# Designing a minibinder for an antitoxin Panacea domain

The target is an antitoxin SocA-like Panacea domain-containing protein from Cyanobacteriota.

Target sequence: MDLEQGVMGLPYRAKTIALFFLELGDKEGIDISPMKMQKLIYFAHGWCLAINGLPLIEESIEAWRYGPVISNIYYWLRQFGSQPIQLFDLDVEPQDFARLKMLRQDGETVQLLHKVWDVYKGYDAIELSTMTHLPESPWEEARVKVPKEKFNVTIEDQQIRQYFIEQFSKAHMSAV

Starting binder sequence: MLSKKEKEDLEEFVYGDGDLDELNKLIVENGLDAVIAYFKKLAEEEDDDEEMTRILMGEIKKYE

Backbone model:
């Protein structure tokens, strides 16, 4: 151990990030479906990789047929289907709330999560998925290398980081 | 590895007003119909479990 005793920092559990976004959604009256939550966490992770060079979440992101997915978040939230996640119906343990409390003390990460929320909160799950299905996206690159039927294909963090930096670079060049 | 200047520009792109949001709007405007068509194809393939198909079709319904 460990670093946990002196400093709270990256990476966090994906569930902790999900709870942070659910609190923002509750405060602002904005519904989050399970599929939308997957994308919010994915974009937060991608911009964290781009800006900080470090993963936001400790879990792997997988290339499922309908987009990038964090598998434990899928199984945790699937009871809601395409309906808004209801926090009081979630299976959340005391240690999850403790981890959320520690996250709130990480000012740099909280700043990133608020910005990601502000950028993406107004899109629905399908609109967010459109952003993950672009040509040469990390999801597409992972999918085209394997048979269609293969499950649980991992998207490497370095591919995600490079893609998000490239999106910035393309937008910067186009603005000229 | 990003230079100091490149990191500062990236941070301004992400945290600044407008640039990332404008990019995202263009992506959605240009790609939404294709993704909806792709998801409808996935739902027709019946090689996924019923729960995943049901979730996907539920999200698509707002685009009738």
């Amino acid at each position: 151990m460990d670093l946990e005793q002196g400093v709270m920092g990256l990476p966090y559990r994906a569930k902790t990030i999900a709870l942070f976004f659910l609190e923002l959604g509750d405060k602002e009256g904005i519904d989050i479906s399970p599929m939308k939550m997957q994308k919010l966490i994915y974009f937060a992770h991608g911009w964290c990789l781009a800006i900080n060079g470090l993963p936001l979440i400790e879990e792997s992101i997988e290339a499922w047929r309908y987009g990038p997915v964090i598998s434990n978040i899928y199984y945790w939230l699937r009871q809601f289907g395409s309906q808004p996640i209801q926090l009081f119906d979630l299976d959340v343990e005391p240690q999850d709330f403790a981890r959320l409390k520690m996250l709130r003390q990480d000012g740099e990460t909280v700043q990133l999560l608020h910005k990601v929320w502000d950028v993406y909160k107004g899109y629905d799950a399908i609109e967010l998925s459109t952003m993950t299905h672009l040509p040469e996206s990390p999801w597409e690159e992972a999918r085209v290398k394997v048979p269609k039927e293969k499950f649980n294909v991992t998207i490497e963090d370095q591919q995600i980081r490079q893609y998000f930096i490239e999106q910035f670079s393309k937008a910067h060049m186009s603005a000229v | 590895m990003l230079s100091k200047k490149e990191k500062e520009d990236l941070e301004e792109f992400v945290y600044g007003d407008g640039d990332l949001d404008e990019l995202n709007k263009l992506i959605v405007e240009n790609g939404l119909d294709a993704v909806i068509a792709y998801f409808k194809k996935l739902a027709e393939e019946e090689d996924d479990d019923e729960e995943m198909t049901r979730i996907l079709m539920g999200e698509i319904k707002k685009y009738e």

All structures and binding outcomes here are computed predictions, and none has been tested by experiment.

## Binder helices 1 and 3

Do K7R, D17F and D21E together reduce binding to the target?

Yes, the predicted reduction is large. Binder Lys7, Asp17 and Asp21 only graze the target, yet the candidate cannot be placed against it reliably. The contacts do not explain why, and the starting design remains the parent sequence.

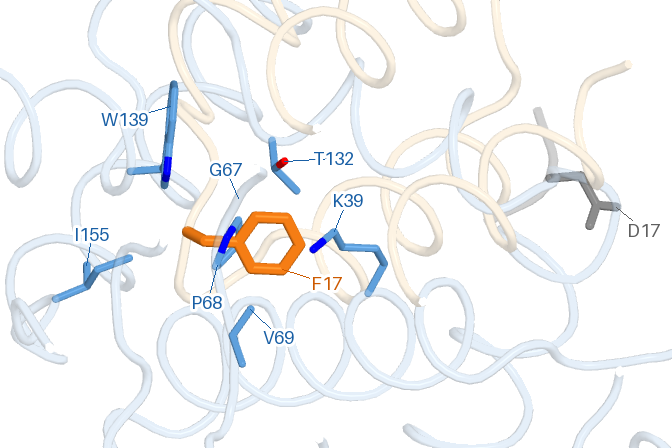
D17F (old side chain gray, new orange) with the candidate laid onto the earlier pose, and target residues including Lys39, Pro68 and Trp139 in blue. Here and below, any dashes link polar atoms that lie close in one sampled model; the discussion ignores those that don't recur across predictions.

What happens to binding when the binder carries Y15F and Y63H?

Binding probably improves, and both mutations enter the parent sequence. In helix 1, Phe15 keeps target Ile51, Leu112 and Lys115 and adds Val116, though backbone hydrogen bonds to Lys115 go. A ring without a hydroxyl may suit this largely nonpolar patch. In helix 3, His63 preserves the hydrogen bond to target Asp124 and trades Ile126 for Glu127. Either mutation could account for the gain.

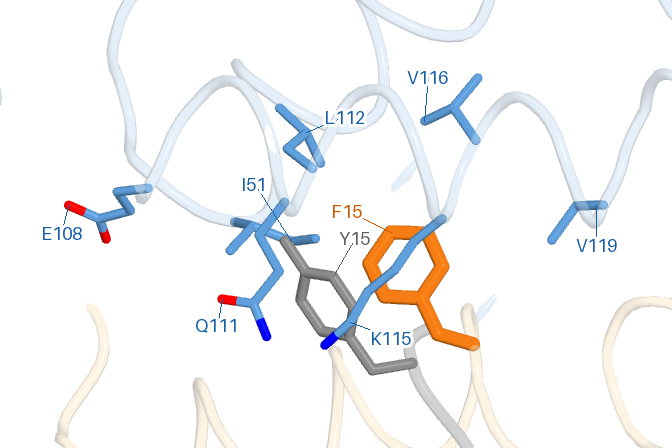
Y15F with target Ile51, Leu112, Lys115 and Val116.

What is the binding outcome of I55W?

A predicted reduction, so it is dropped. Ile55, in binder helix 3, rests on target Gly81. Tryptophan also reaches Pro34, Met35, Tyr74 and Ser82 and hydrogen-bonds to the Gly81 backbone, but binder Glu51 stops packing against target Arg78. The bulky ring may disturb the helix's fit despite touching more.

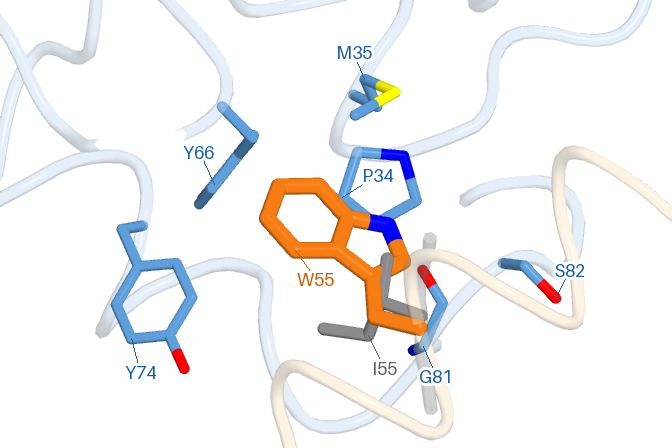
I55W with target Pro34, Met35, Tyr74, Gly81 and Ser82.

Do F13L and N24D weaken binding?

Yes, sharply in the prediction, and neither is kept. In helix 1, Leu13 retains target Phe168 and Ala171 but loses the phenylalanine's contacts with Trp47 and Gln167. In helix 2, Asp24 loses target Tyr123 and puts a charge beside nonpolar Met131. Both changes plausibly cost hydrophobic packing.

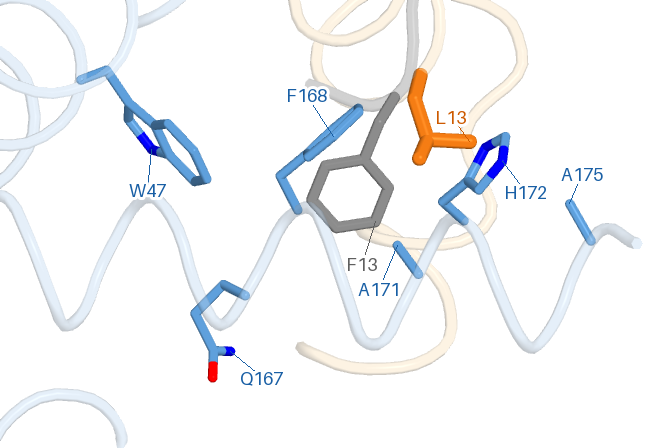
F13L with target Trp47, Gln167, Phe168 and Ala171.

## Around target Tyr66 and Ile51

What happens to binding with L42F and D49I?

It probably deteriorates greatly, and the parent sequence stays. Leu42, in binder helix 2, lies against target Arg65 and Tyr66, while Asp49, in the following loop, only brushes target Tyr74. The candidate has no dependable bound structure, so crowding by the ring or loss of a polar loop residue remain guesses.

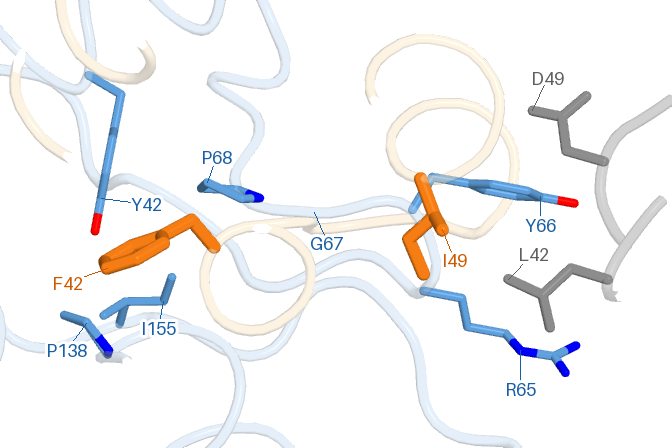
L42F and D49I, with the candidate laid onto the earlier pose, and target residues including Arg65, Tyr66 and Pro68.

How does M52E affect binding?

The prediction is an improvement, and the mutation is carried forward. Met52, in binder helix 3, touches target Tyr66 and Tyr74, whereas glutamate lies against Trp64 and Tyr66. Negative charge may be welcome near target Arg65, although Glu52 shows no salt bridge. Contacts elsewhere are both gained and lost, so the cause is uncertain.

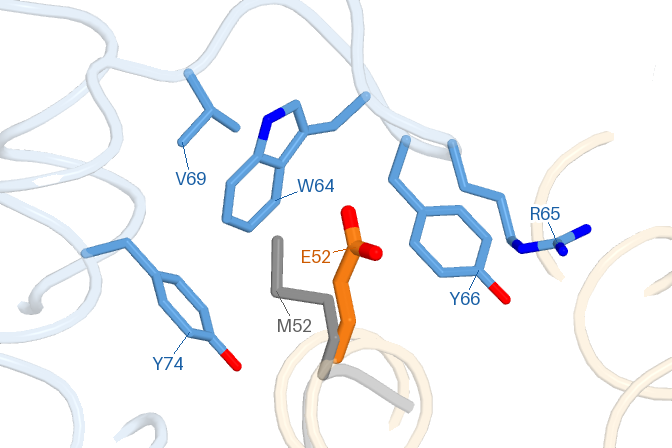
M52E with target Trp64, Arg65, Tyr66 and Tyr74.

Do L10I and E52M reduce binding to the target?

Yes, modelled binding falls, and both are discarded. In helix 1, Ile10 keeps target Trp47, Ile51 and Phe168 but misses Ala50, which leucine reaches. Met52 regains target Tyr74 but undoes the previous favorable mutation, and that alone might explain the decline.

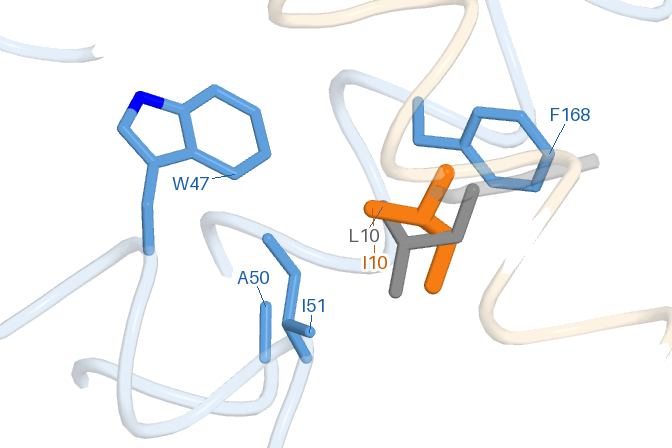
L10I with target Trp47, Ala50, Ile51 and Phe168.

What happens when the binder carries N24L, D47S and L56Y?

Binding probably stays level, so the parent sequence is unchanged. Leu24 adds target Tyr120 to the asparagine's partners, Tyr123 and Met131. Binder loop position 47 has no lasting target contact as either residue, and Tyr56 in helix 3 meets target Met35 and Tyr66 just as leucine does.

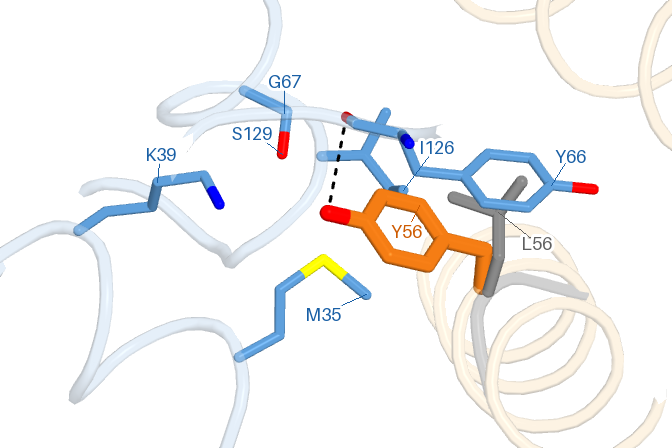
L56Y with target residues including Met35, Tyr66 and Ile126.

## Binder helix 2 and its flanking helices

What is the binding outcome of V28P with E51N?

A large predicted reduction, and neither is retained. Val28 sits against target Tyr123, Glu127 and Met131. Proline holds none of these and may distort helix 2. In helix 3, Asn51 gives up the glutamate's salt bridge to target Arg78 and hydrogen bond to Tyr74. Either loss could matter.

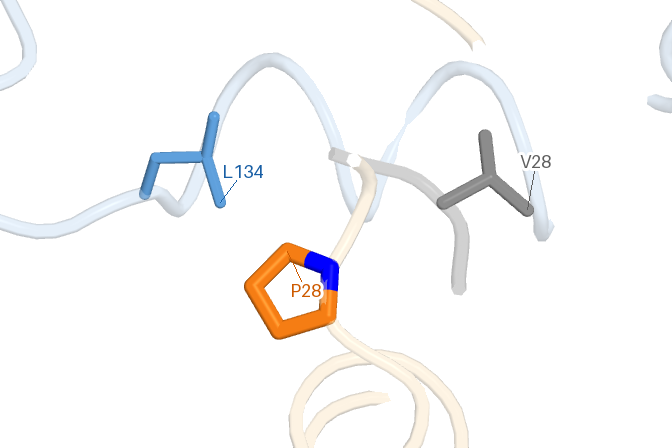
V28P, with the old binder laid onto the new pose, and target Leu134.

Does L20K weaken binding?

Yes, it is predicted to, so leucine stays. Leu20, in helix 2, covers target Trp47 and Val119. Lysine leaves both and hydrogen-bonds to target Gln167, while binder Leu10 and Phe13 also lose Trp47. The polar bond seems a poor exchange for this hydrophobic cluster.

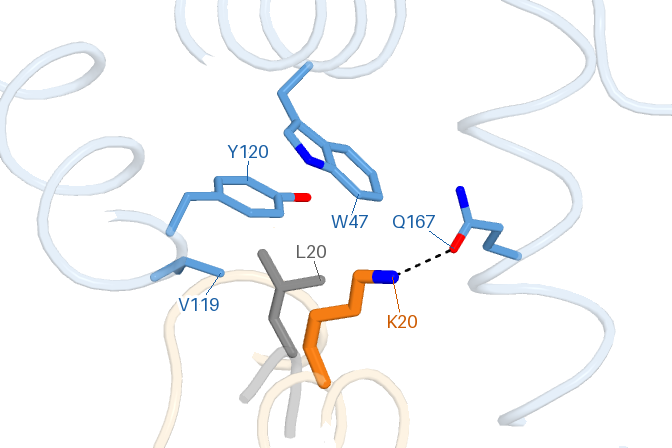
L20K with target Trp47, Val119, Tyr120 and Gln167.

What happens to binding with N24Y and E52Y?

It probably deteriorates, and the pair is set aside. Tyr24 loses target Tyr123 but reaches Val119 and hydrogen-bonds to Tyr120. Tyr52 adds target Arg65 and Tyr74 and bonds to the Tyr66 backbone. These richer contacts do not explain the decline, though removing the charge of Glu52 may contribute.

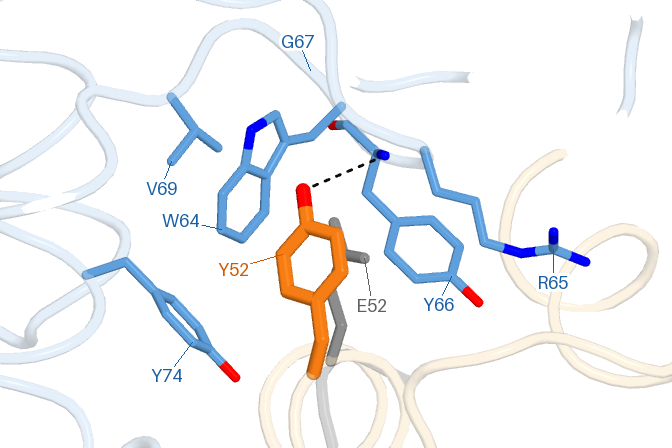
E52Y with target Trp64, Arg65, Tyr66 and Tyr74.

How do V28Y, I36E and E51N affect binding?

The computed result is a severe reduction with no trustworthy bound arrangement, and all are dropped. Tyrosine may be too large where Val28 meets target Tyr123, Glu127 and Met131. Glu36 puts charge where isoleucine touches target Ile126, and Asn51 cannot form the salt bridge to target Arg78. Their effects cannot be separated.

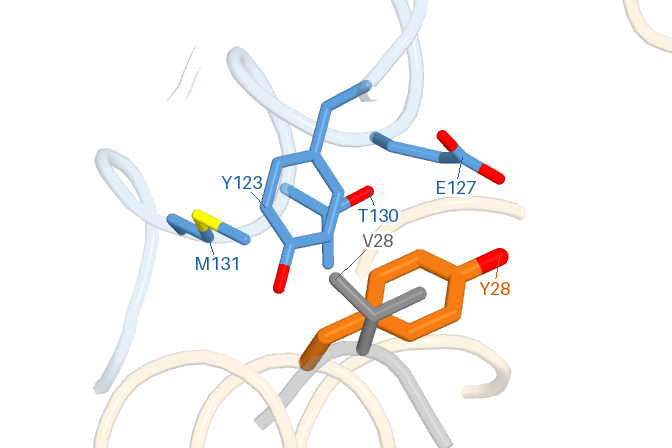
V28Y with target Tyr123, Glu127, Thr130 and Met131.

Do F15R, L20F and E52Y reduce binding to the target?

Yes, predicted binding drops steeply, and none is kept. Arg15 hydrogen-bonds to target Gln111 but abandons Ile51, Leu112 and Lys115, a plausible source of harm. Phe20 keeps target Trp47 and Val119 and adds Gln167 and Ala171. Tyr52 again bonds to the target's Tyr66 backbone while removing the negative charge.

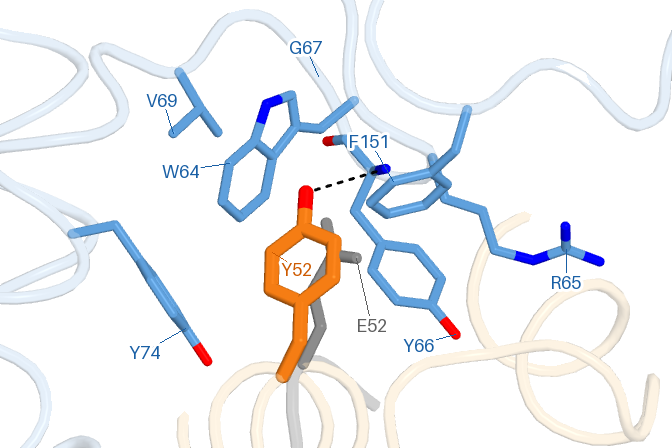
E52Y with target residues including Trp64, Tyr66, Tyr74 and Phe151.

What happens when the binder carries D21K?

Binding probably holds steady, and the parent sequence keeps aspartate. Asp21, in helix 2, only skims target Val119 and Tyr123, while lysine settles against Val119. Tolerating a charge reversal suggests that this position is peripheral.

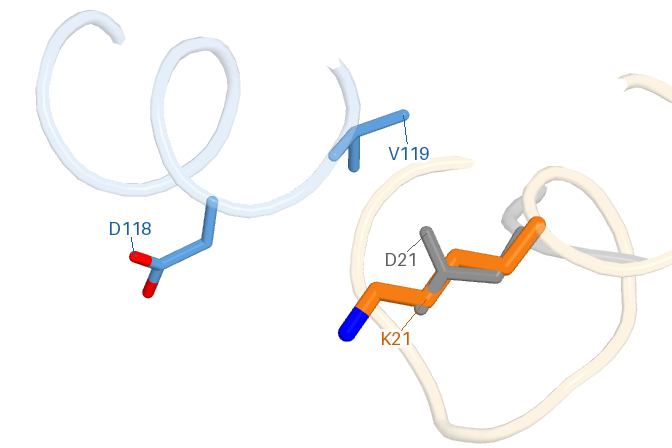
D21K with target Asp118 and Val119.

## The nonpolar surface from target Trp47 to Met131

What is the binding outcome of L10A, F15Y and E46N?

A predicted reduction, so they are left behind. Ala10 keeps only target Phe168, losing Trp47, Ala50 and Ile51. Tyr15 has the same partners as phenylalanine. Asn46, in helix 2, turns a salt bridge with target Arg65 into a hydrogen bond. Lost packing and lost charge pairing are both credible causes.

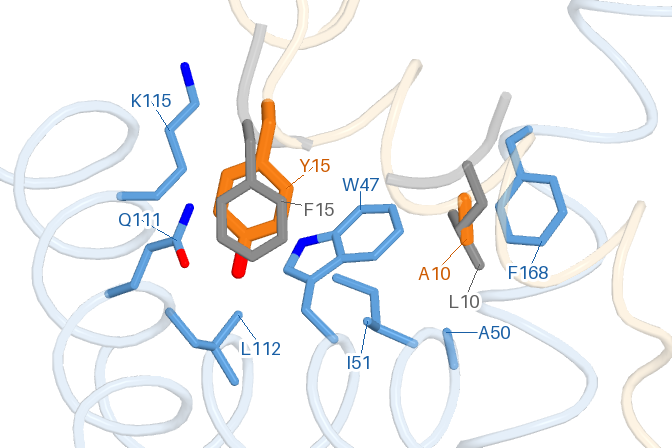
F15Y and L10A with target Trp47, Ala50, Ile51, Leu112, Lys115 and Phe168.

Does N24L alone weaken binding?

No, predicted binding holds, and the parent sequence stays as it is. Leucine again adds target Tyr120 to Tyr123 and Met131. A nonpolar side chain fits these neighbors but brings no evident gain by itself.

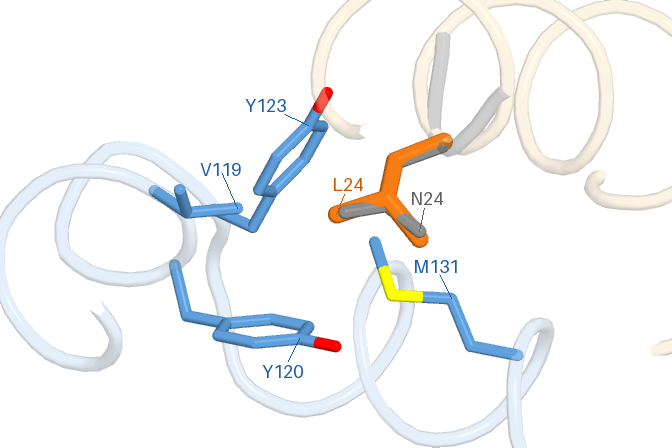
N24L with target Val119, Tyr120, Tyr123 and Met131.

What happens to binding with V14A, N24L and L56Y?

It probably improves, and all three join the parent sequence. In helix 1, Ala14 keeps target Trp47 and releases Ile51, while neighboring binder Phe15 gains target Trp47, Val116 and Val119. Leu24 adds target Tyr120, and Tyr56 retains target Met35 and Tyr66. The last two made no clear difference alongside D47S, hinting that alanine lets Phe15 settle deeper, but V14A is never tested alone.

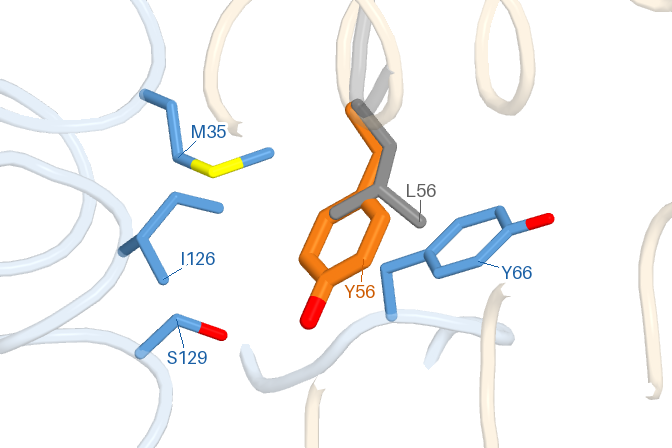
L56Y with target Met35, Tyr66, Ile126 and Ser129.

How does L32I affect binding?

No meaningful shift is predicted, and leucine remains. Both side chains lie against target Ile126 and Glu127 from binder helix 2, so this site seems to accept either branching pattern.

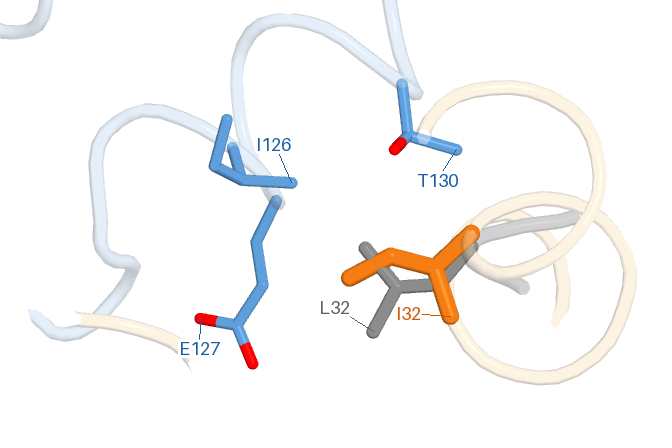
L32I with target Ile126, Glu127 and Thr130.

## What the target wants from a binder

The best design overall carries V14A, Y15F, N24L, M52E, L56Y and Y63H. Its interface is modelled with confidence, and its predicted binding is far better than the starting design's.

Final binder sequence: MLSKKEKEDLEEFAFGDGDLDELLKLIVENGLDAVIAYFKKLAEEEDDDEEETRIYMGEIKKHE

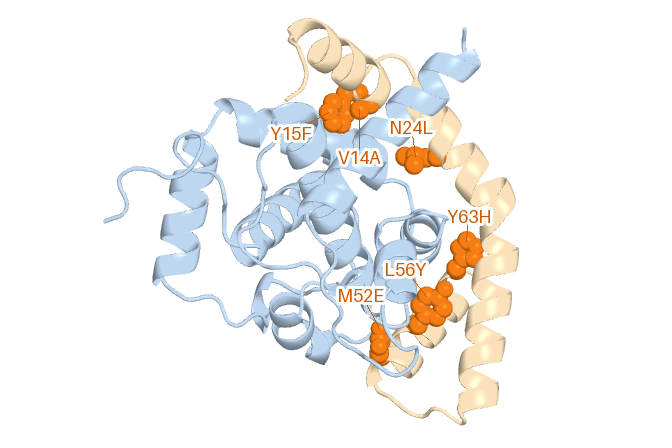
The final complex, with the target pale blue, the binder pale orange and side chains that differ from the start as orange spheres.

The predictions favor hydrophobic coverage of target Trp47 and its surroundings, including Ile51, Val119 and Phe168. Binder Leu10, Phe13, Phe15 and Leu20 supply it, with a small residue at position 14. Along helix 2, they favor moderately sized nonpolar residues: Leu24 and Val28 against target Tyr123 and Met131, and Leu32 and Ile36 against target Ile126. Asparagine also serves at position 24, as does isoleucine at 32.

Helix 3 is more polar. The preferred design pairs binder Glu51 with target Arg78 and places Glu52 beside target Trp64 and Tyr66. Binder Glu59 and His63 hydrogen-bond to target Ser33 and Asp124, respectively, while binder Ile55 and Tyr56 provide packing.

The clearest things to avoid, from single mutations, are lysine at binder position 20 and tryptophan at 55. Combined mutations also caution against shrinking positions 10 or 13, adding charge at 15, 24 or 36, placing proline or tyrosine at 28, and removing the glutamates at 51 or 52. Extra contacts from large aromatic residues do not by themselves improve predicted binding.